# Mutating a minibinder against a PRC-barrel domain protein

The target is a PRC-barrel domain-containing protein from Lachnospiraceae.

Target sequence: MLFSELKCKEVINLRDCRKLGHVTDFEFDQCTGCICKLIVPGGAKWKSFFSCDTDHVICYKDIKQIGPDIIIVDLPECN

Starting binder: MSIEEEIEEMLSGFLNPEEREKAKSILENNKEDFEEIKEAAKEILEAEDRDEAFKKARELNEKAREEGLEEAAEALILGLLLKLDKKFFGSDS

Here is the predicted structure of the unmutated complex.
């Protein structure tokens, strides 16, 4: 799977069925070359500019299923 | 295919045996509430618009939480979201 294909998918949190956004980055293990985490921006457009970066860091183990157009994850609900 | 068969297929495909047995037991013990959930799931699978289908899935999740069925509904919603994704995959091209 190409990373460009992954970025086209919408991340949905199963716990509240809310759309979290799209994957913009990933973290990989340099020793194994495996992807460890996915980064999904959590903030509104202006939040990352002034306040804390509330990006969703999704561990690979938190991913329940990857579909053709969505990625379903199981994360604690955000207020 | 009947709604029950689709739900069982979804649950067996996405849950380990312990979670599946637990969810099945919860649903059987709450048949009246389950009938409402089955009807909603049928509407979600029959939806023609992806946004409408996802909206209905969110409403189902909210209702299940109010009725204390969140564990079973979570498993069902996972299967529904994946089926809807497969159903609408080509329409977003």
């Amino acid at each position: 799977m190409l990373f460009s294909e992954l970025k086209c998918k919408e991340v949905i949190n199963l716990r509240d069925c809310r759309k979290l956004g799209h994957v913009t980055d990933f973290e990989f293990d340099q020793c194994t070359g495996c992807i460890c985490k996915l980064i999904v921006p959590g903030g509104a457009k202006w939040k990352s500019f002034f306040s804390c970066d509330t990006d969703h860091v999704i561990c690979y183990k938190d991913i329940k299923q990857i579909g053709p157009d969505i990625i379903i994850v199981d994360l604690p609900e955000c207020n | 295919m009947s709604i029950e068969e689709e739900i069982e297929e979804m649950l067996s495909g996405f849950l380990n045996p312990e979670e599946r047995e637990k969810a099945k037991s919860i649903l059987e013990n709450n048949k009246e509430d389950f009938e409402e959930i089955k009807e909603a799931a049928k509407e979600i699978l029959e939806a023609e618009d992806r946004d409408e289908a996802f909206k209905k899935a969110r409403e189902l999740n909210e209702k299940a939480r109010e009725e204390g069925l969140e564990e079973a509904a979570e498993a069902l919603i996972l299967g529904l979201l994946l089926k809807l994704d497969k159903k609408f995959f080509g329409s977003d091209s």

All structures here are modeled, and every effect on binding is a prediction rather than a measurement.

## Asn61Tyr, Asp85Gln, Phe89Leu, Asp92Leu

Does it hurt or help to give the binder tyrosine in place of Asn61, glutamine in place of Asp85, and leucine in place of both Phe89 and Asp92?

It is predicted to hurt, and the starting design remains the current lead. There, binder Asn61 and Asp85 hydrogen-bond to the backbone of target Arg15 and Asp69 respectively, while Phe89 rests on target Pro68 and Asp69. The variant has no reliable placement, so no single mutation can be blamed.

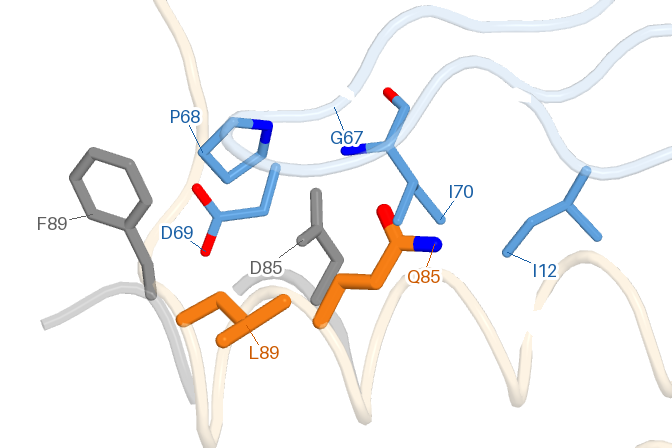
Asp85Gln and Phe89Leu near target Pro68, Asp69 and Ile70, overlaid on the earlier pose, with old side chains gray, new ones orange and target residues blue. Each close-up shows one of several predicted models, with close polar atoms joined by dashes; the text counts only contacts that most of the models share.

## Glu74Tyr, Leu81Phe, Asp85Ser, Phe89Leu

How well does the binder bind with tyrosine in place of Glu74, phenylalanine in place of Leu81, serine in place of Asp85 and leucine in place of Phe89?

Probably less well, by prediction, so the lead stands. Glu74 and Leu81, on the binder's fourth helix, normally meet target Leu14 and Ile72. Aromatic rings might crowd those spots, but the variant's position is too uncertain to tell.

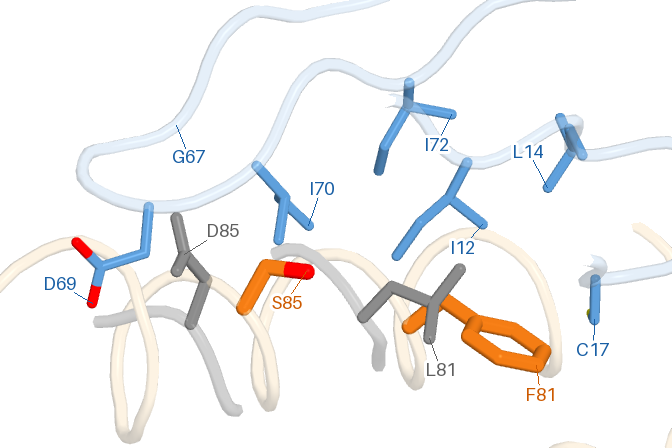
Asp85Ser and Leu81Phe near target Asp69, Ile70 and Ile72, overlaid on the earlier pose.

## Leu78Ala, Asp85Phe

Does binding rise with alanine in place of Leu78 and phenylalanine in place of Asp85?

No, it is predicted to fall, and the pair is dropped. Binder Leu78 covers target Leu14 and Ile72, a greasy surface that alanine is probably too short to span. Phenylalanine's ring cannot make Asp85's hydrogen bond. No dependable complex emerges to separate these possibilities.

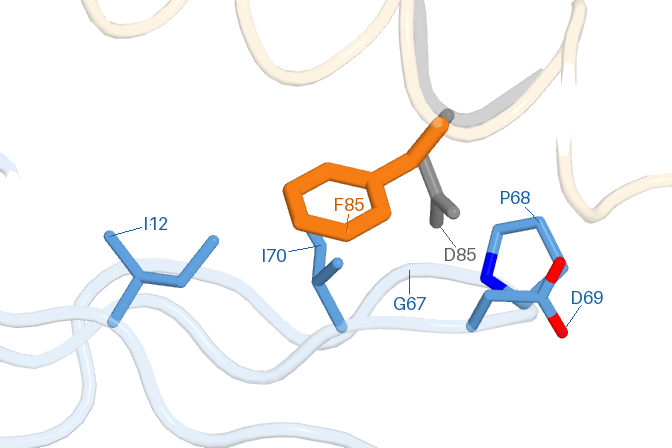
Asp85Phe beside target Pro68, Asp69 and Ile70, overlaid on the earlier pose.

## Asp51Glu, Arg65Leu

Is the binder better, worse or equivalent with glutamate in place of Asp51 and leucine in place of Arg65?

Worse, as modeled, leaving the lead unchanged. On the binder's third helix, Asp51 only grazes target Lys19, whereas Arg65 hydrogen-bonds to the backbone of target Arg15 and forms a salt bridge with target Glu77. Leucine can do neither, making it the likelier culprit, though the variant's pose is unresolved.

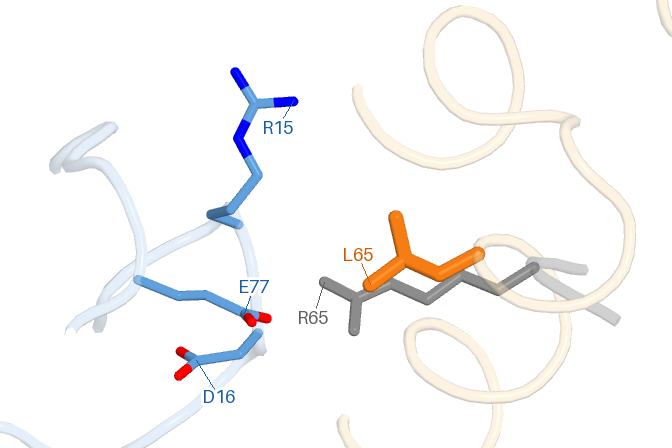
Arg65Leu near target Arg15, Asp16 and Glu77.

## Ile77Lys, Ser91Gln

Would a variant with lysine in place of Ile77 and glutamine in place of Ser91 bind less well than the current lead?

No, it is expected to bind better, and it becomes the lead. Like the isoleucine, binder Lys77 lies against target Leu14 and Cys17, but it adds a hydrogen bond to Leu14's backbone. A long carbon chain with a polar tip seems to suit this spot, although the mutation is not tested alone. Binder position 91 has no lasting contact either way, and Phe14 eases off target Gln65.

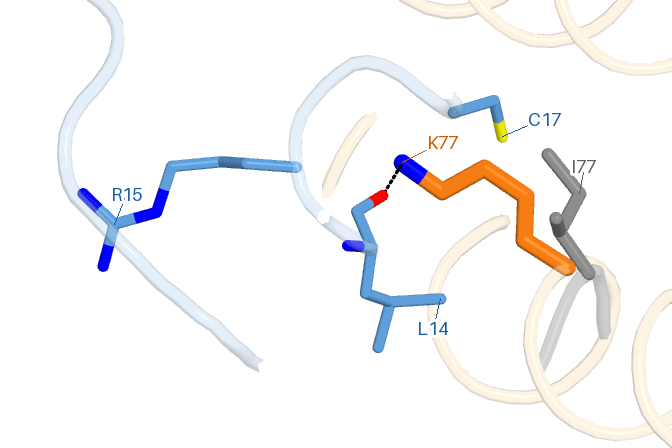
Ile77Lys beside target Leu14, Arg15 and Cys17.

## Arg58Gln, Lys77Gln

Does glutamine in place of both Arg58 and Lys77 hurt or help?

It hurts predicted binding and is not kept. Binder Arg58 lies along target Cys17 and Arg18, and Lys77 also touches Cys17. Shortening and neutralizing both may loosen that patch, but the model cannot place the variant with confidence.

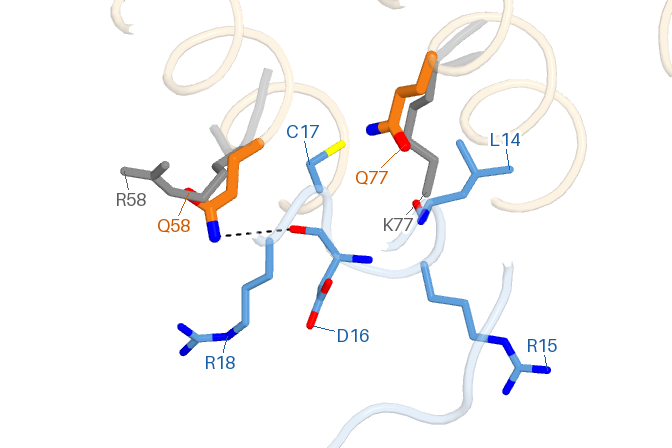
Arg58Gln and Lys77Gln around target Leu14, Cys17 and Arg18.

## Arg58Phe, Lys77Glu, Asp85Glu

How well does the binder bind with phenylalanine in place of Arg58 and glutamate in place of both Lys77 and Asp85?

The prediction is far less well, with no trustworthy pose, so the lead holds. Glutamate lacks binder Lys77's hydrogen-bond donor. At binder position 85 it keeps the charge but adds length, perhaps spoiling the lead's bonds to the backbone of target Asp69 and Ile70.

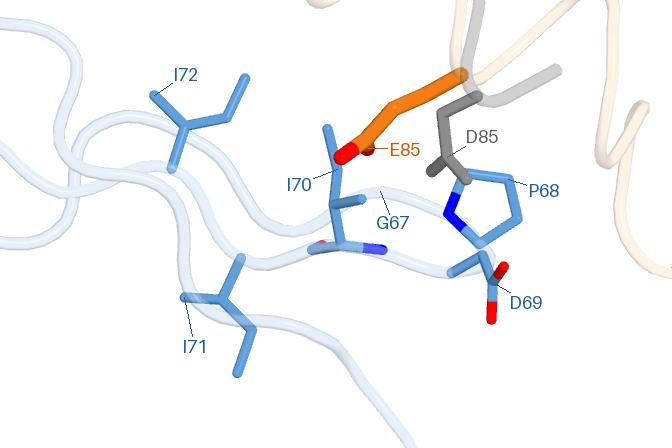
Asp85Glu beside target Gly67 through Ile72, overlaid on the earlier pose.

## Leu78Ile, Asp85Asn

Does binding rise with isoleucine in place of Leu78 and asparagine in place of Asp85?

No, modeled binding falls sharply, and both are discarded. Binder Leu78 fits against target Leu14, Gln65 and Ile72, where different branching could matter. Asparagine removes a negative charge near target Asp69, but may accept backbone hydrogen bonds less well. Conservative as the mutations look, the variant finds no clear binding position.

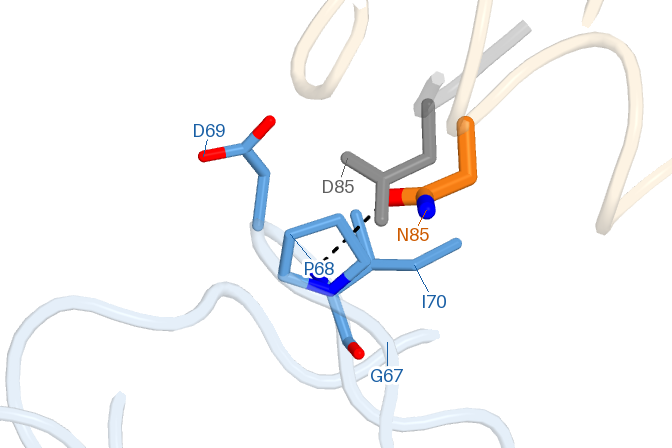
Asp85Asn beside target Gly67, Pro68, Asp69 and Ile70.

## Leu82Gln, Asp85Phe

Is the binder better, worse or equivalent with glutamine in place of Leu82 and phenylalanine in place of Asp85?

Far worse by prediction, so the lead stays. Binder Leu82 presses on target Gln65 and Ile72. The pair would put a polar group against that isoleucine and a nonpolar ring against the target's loop backbone, plausibly two mismatches, though the resulting arrangement is uncertain.

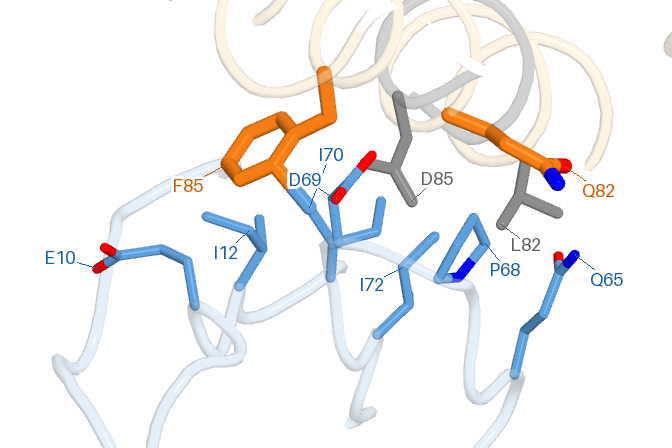
Asp85Phe and Leu82Gln near target Gln65, Asp69, Ile70 and Ile72.

## Lys77Ala, Leu78Phe, Asp85Tyr

Would alanine in place of Lys77, phenylalanine in place of Leu78 and tyrosine in place of Asp85 leave binding weaker than in the current lead?

Yes, much weaker in the prediction, and none is retained. Alanine gives up binder Lys77's bond to target Leu14, while the rings add bulk where smaller side chains met target Ile72 and Asp69. Without a credible pose, their shares of the loss are unknown.

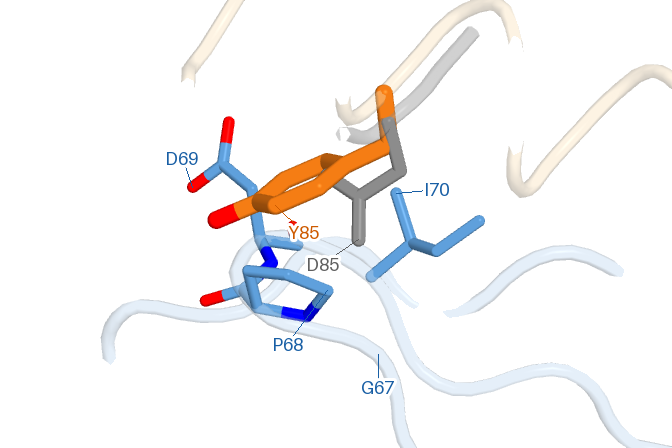
Asp85Tyr beside target Pro68, Asp69 and Ile70, overlaid on the earlier pose.

## Phe89Lys, Asp92Ser

Does it hurt or help to put lysine in place of Phe89 and serine in place of Asp92?

It is predicted to help, giving a new lead. In the binder's tail, Lys89 keeps phenylalanine's contact with target Pro68 but not with Asp69. Ser92 brushes that aspartate, and binder Gly90 gains a backbone hydrogen bond to it, while binder Arg50 loses its salt bridge there. A less negative tail may suit this acidic loop.

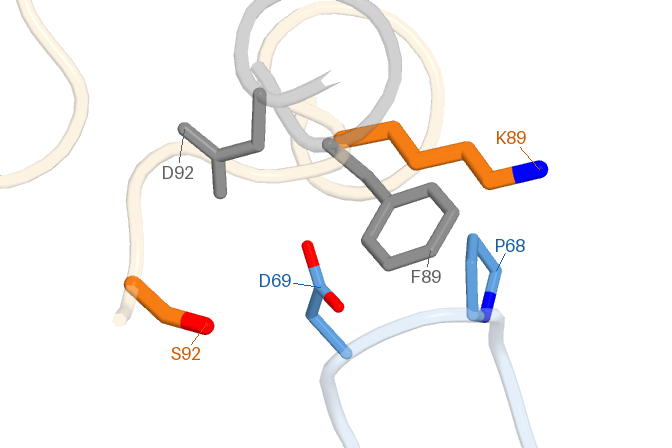
Phe89Lys and Asp92Ser near target Pro68 and Asp69.

## Arg58Asn, Glu74Lys

How well does the binder bind with asparagine in place of Arg58 and lysine in place of Glu74?

Less well, the model suggests, so neither is adopted here. Binder Lys74 still touches target Leu14 and turns a repulsion with target Asp74 into a salt bridge. Binder Asn58 keeps target Cys17 but loses Arg18, and binder Asn61 leaves target Asp16. The lost packing may outweigh the better charge matching.

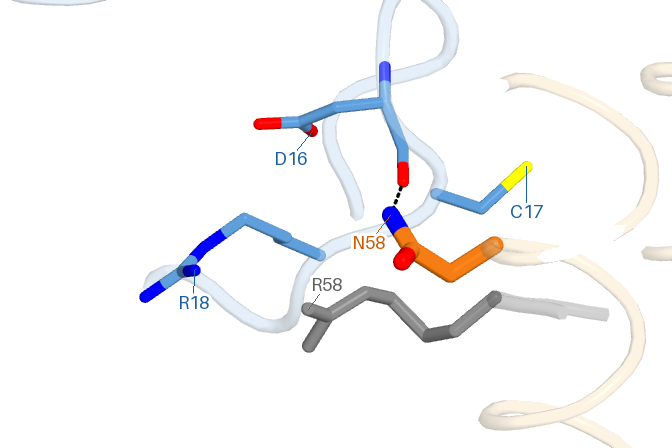
Arg58Asn beside target Asp16, Cys17 and Arg18.

## Gly13Glu, Phe14Met, Leu15Asp

Does binding rise with glutamate in place of Gly13, methionine in place of Phe14 and aspartate in place of Leu15?

Yes, predicted binding rises, and this variant takes the lead. Previously, only Phe14 in this stretch at the end of the binder's first helix even skimmed target Gln65. Met14 does likewise, but Glu13 and Asp15 now bond to Gln65 through backbone groups, and Asp15 adds another hydrogen bond and packing. Binder Glu19 and Glu62 also pair with target Lys64 and Arg18, while binder Glu74 withdraws. The new polar contacts plausibly explain the gain.

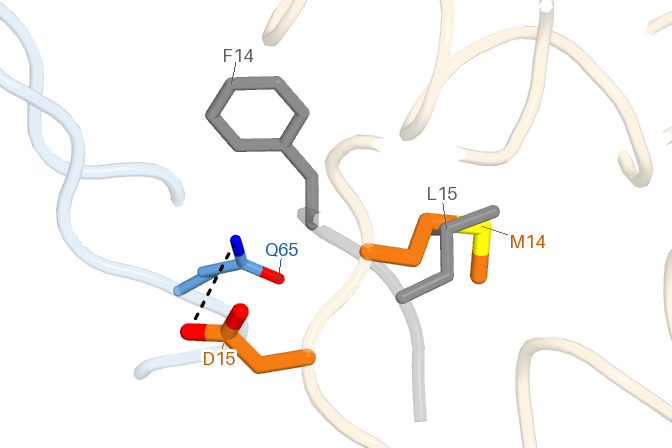
Leu15Asp and Phe14Met near target Gln65, with the old binder overlaid on the new pose.

## Phe54Trp, Lys77Pro, Leu82Phe, Lys89Ile

Is the binder better, worse or equivalent with tryptophan in place of Phe54, proline in place of Lys77, phenylalanine in place of Leu82 and isoleucine in place of Lys89?

Much worse in the model, so the lead continues. Binder Phe54 nestles against target Ile12, Lys19 and Ile70, where tryptophan may be too large. Proline could kink the fourth helix and cannot supply Lys77's bonds to the backbone of target Leu14 and Arg15. The variant's placement is too doubtful to check either idea.

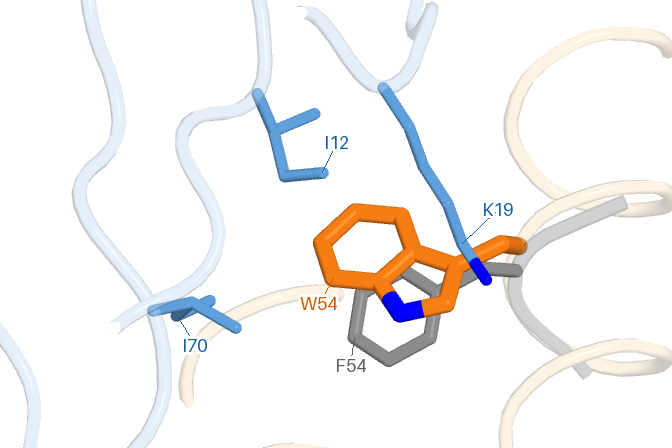
Phe54Trp beside target Ile12, Lys19 and Ile70.

## Asp49Ser, Phe54Tyr, Asn61Thr, Glu74Lys

Would serine in place of Asp49, tyrosine in place of Phe54, threonine in place of Asn61 and lysine in place of Glu74 weaken binding relative to the current lead?

No, binding is computed to improve, and all four carry forward. Binder Lys74 touches target Leu14 and pairs with target Asp74, despite lying near the target's positive Arg15. Binder Tyr54 keeps target Ile12 and Lys19 but loses Ile70, Thr61 touches target Cys17 more lightly than asparagine did, and Ser49 stays clear. Binder Arg50 regains target Asp69, and Ala57 meets Cys17, though some contacts with target Gln65 fade. Lys74 appeared earlier in a losing variant, so credit belongs to the combination.

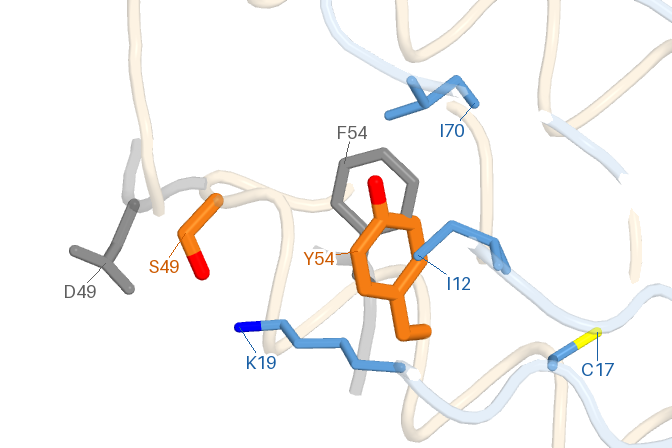
Phe54Tyr and Asp49Ser with target Ile12, Cys17, Lys19 and Ile70.

## Leu81Tyr, Asp85Ile, Gly90Asn

Does it hurt or help to put tyrosine in place of Leu81, isoleucine in place of Asp85 and asparagine in place of Gly90?

It is predicted to hurt badly, and the lead is retained. Tyrosine may crowd target Ile72, isoleucine cannot reproduce Asp85's bond to target Asp69, and asparagine may restrict the backbone with which binder Gly90 reaches that residue. No convincing complex is available to confirm this.

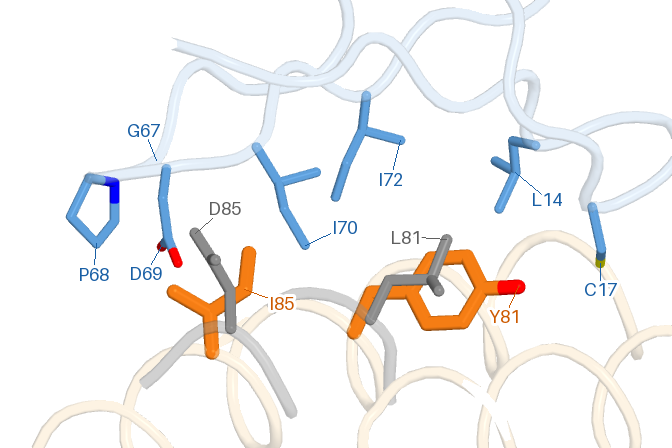
Asp85Ile and Leu81Tyr near target Leu14, Asp69, Ile70 and Ile72.

## What this target wants

The best design combines the mutations at binder positions 13, 14, 15, 49, 54, 61, 74, 77, 89, 91 and 92. It has a confidently modeled interface and is predicted to bind far better than the start.

Final binder: MSIEEEIEEMLSEMDNPEEREKAKSILENNKEDFEEIKEAAKEILEAESRDEAYKKARELTEKAREEGLEEAAKALKLGLLLKLDKKFKGQSS

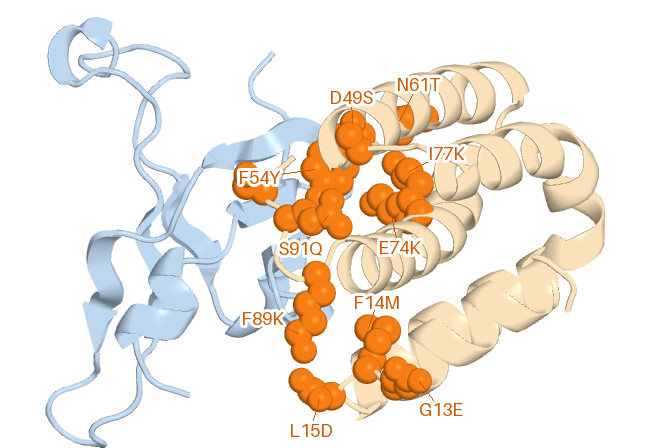
The whole final complex, with the target pale blue, the binder pale orange and side chains that differ from the start as orange spheres.

The predictions favor a hydrophobic center, with binder leucines 78, 81 and 82 over target Ile72 and Leu14, and tyrosine or phenylalanine at binder position 54 against target Ile12 and Lys19. Beside it, they favor long basic side chains: binder Lys77 and Arg65 bonding to the backbone around target Arg15, and Arg58 lying along target Cys17 and Arg18.

At the rim, the favored design pairs binder Asp15 with target Gln65, and binder Glu19, Arg50, Asp51, Arg65 and Lys74 with target Lys64, Asp69, Lys19, Glu77 and Asp74, respectively. Binder Asp85, Lys89 and Gly90 hold the target's loop at Pro68 and Asp69.

The predictions argue against disturbing the three leucines or replacing Arg58, Arg65, Lys77 or, most consistently, Asp85, despite its like-charged target neighbor. Every variant that does so fares worse, although each carries more than one mutation, so these are patterns rather than isolated effects.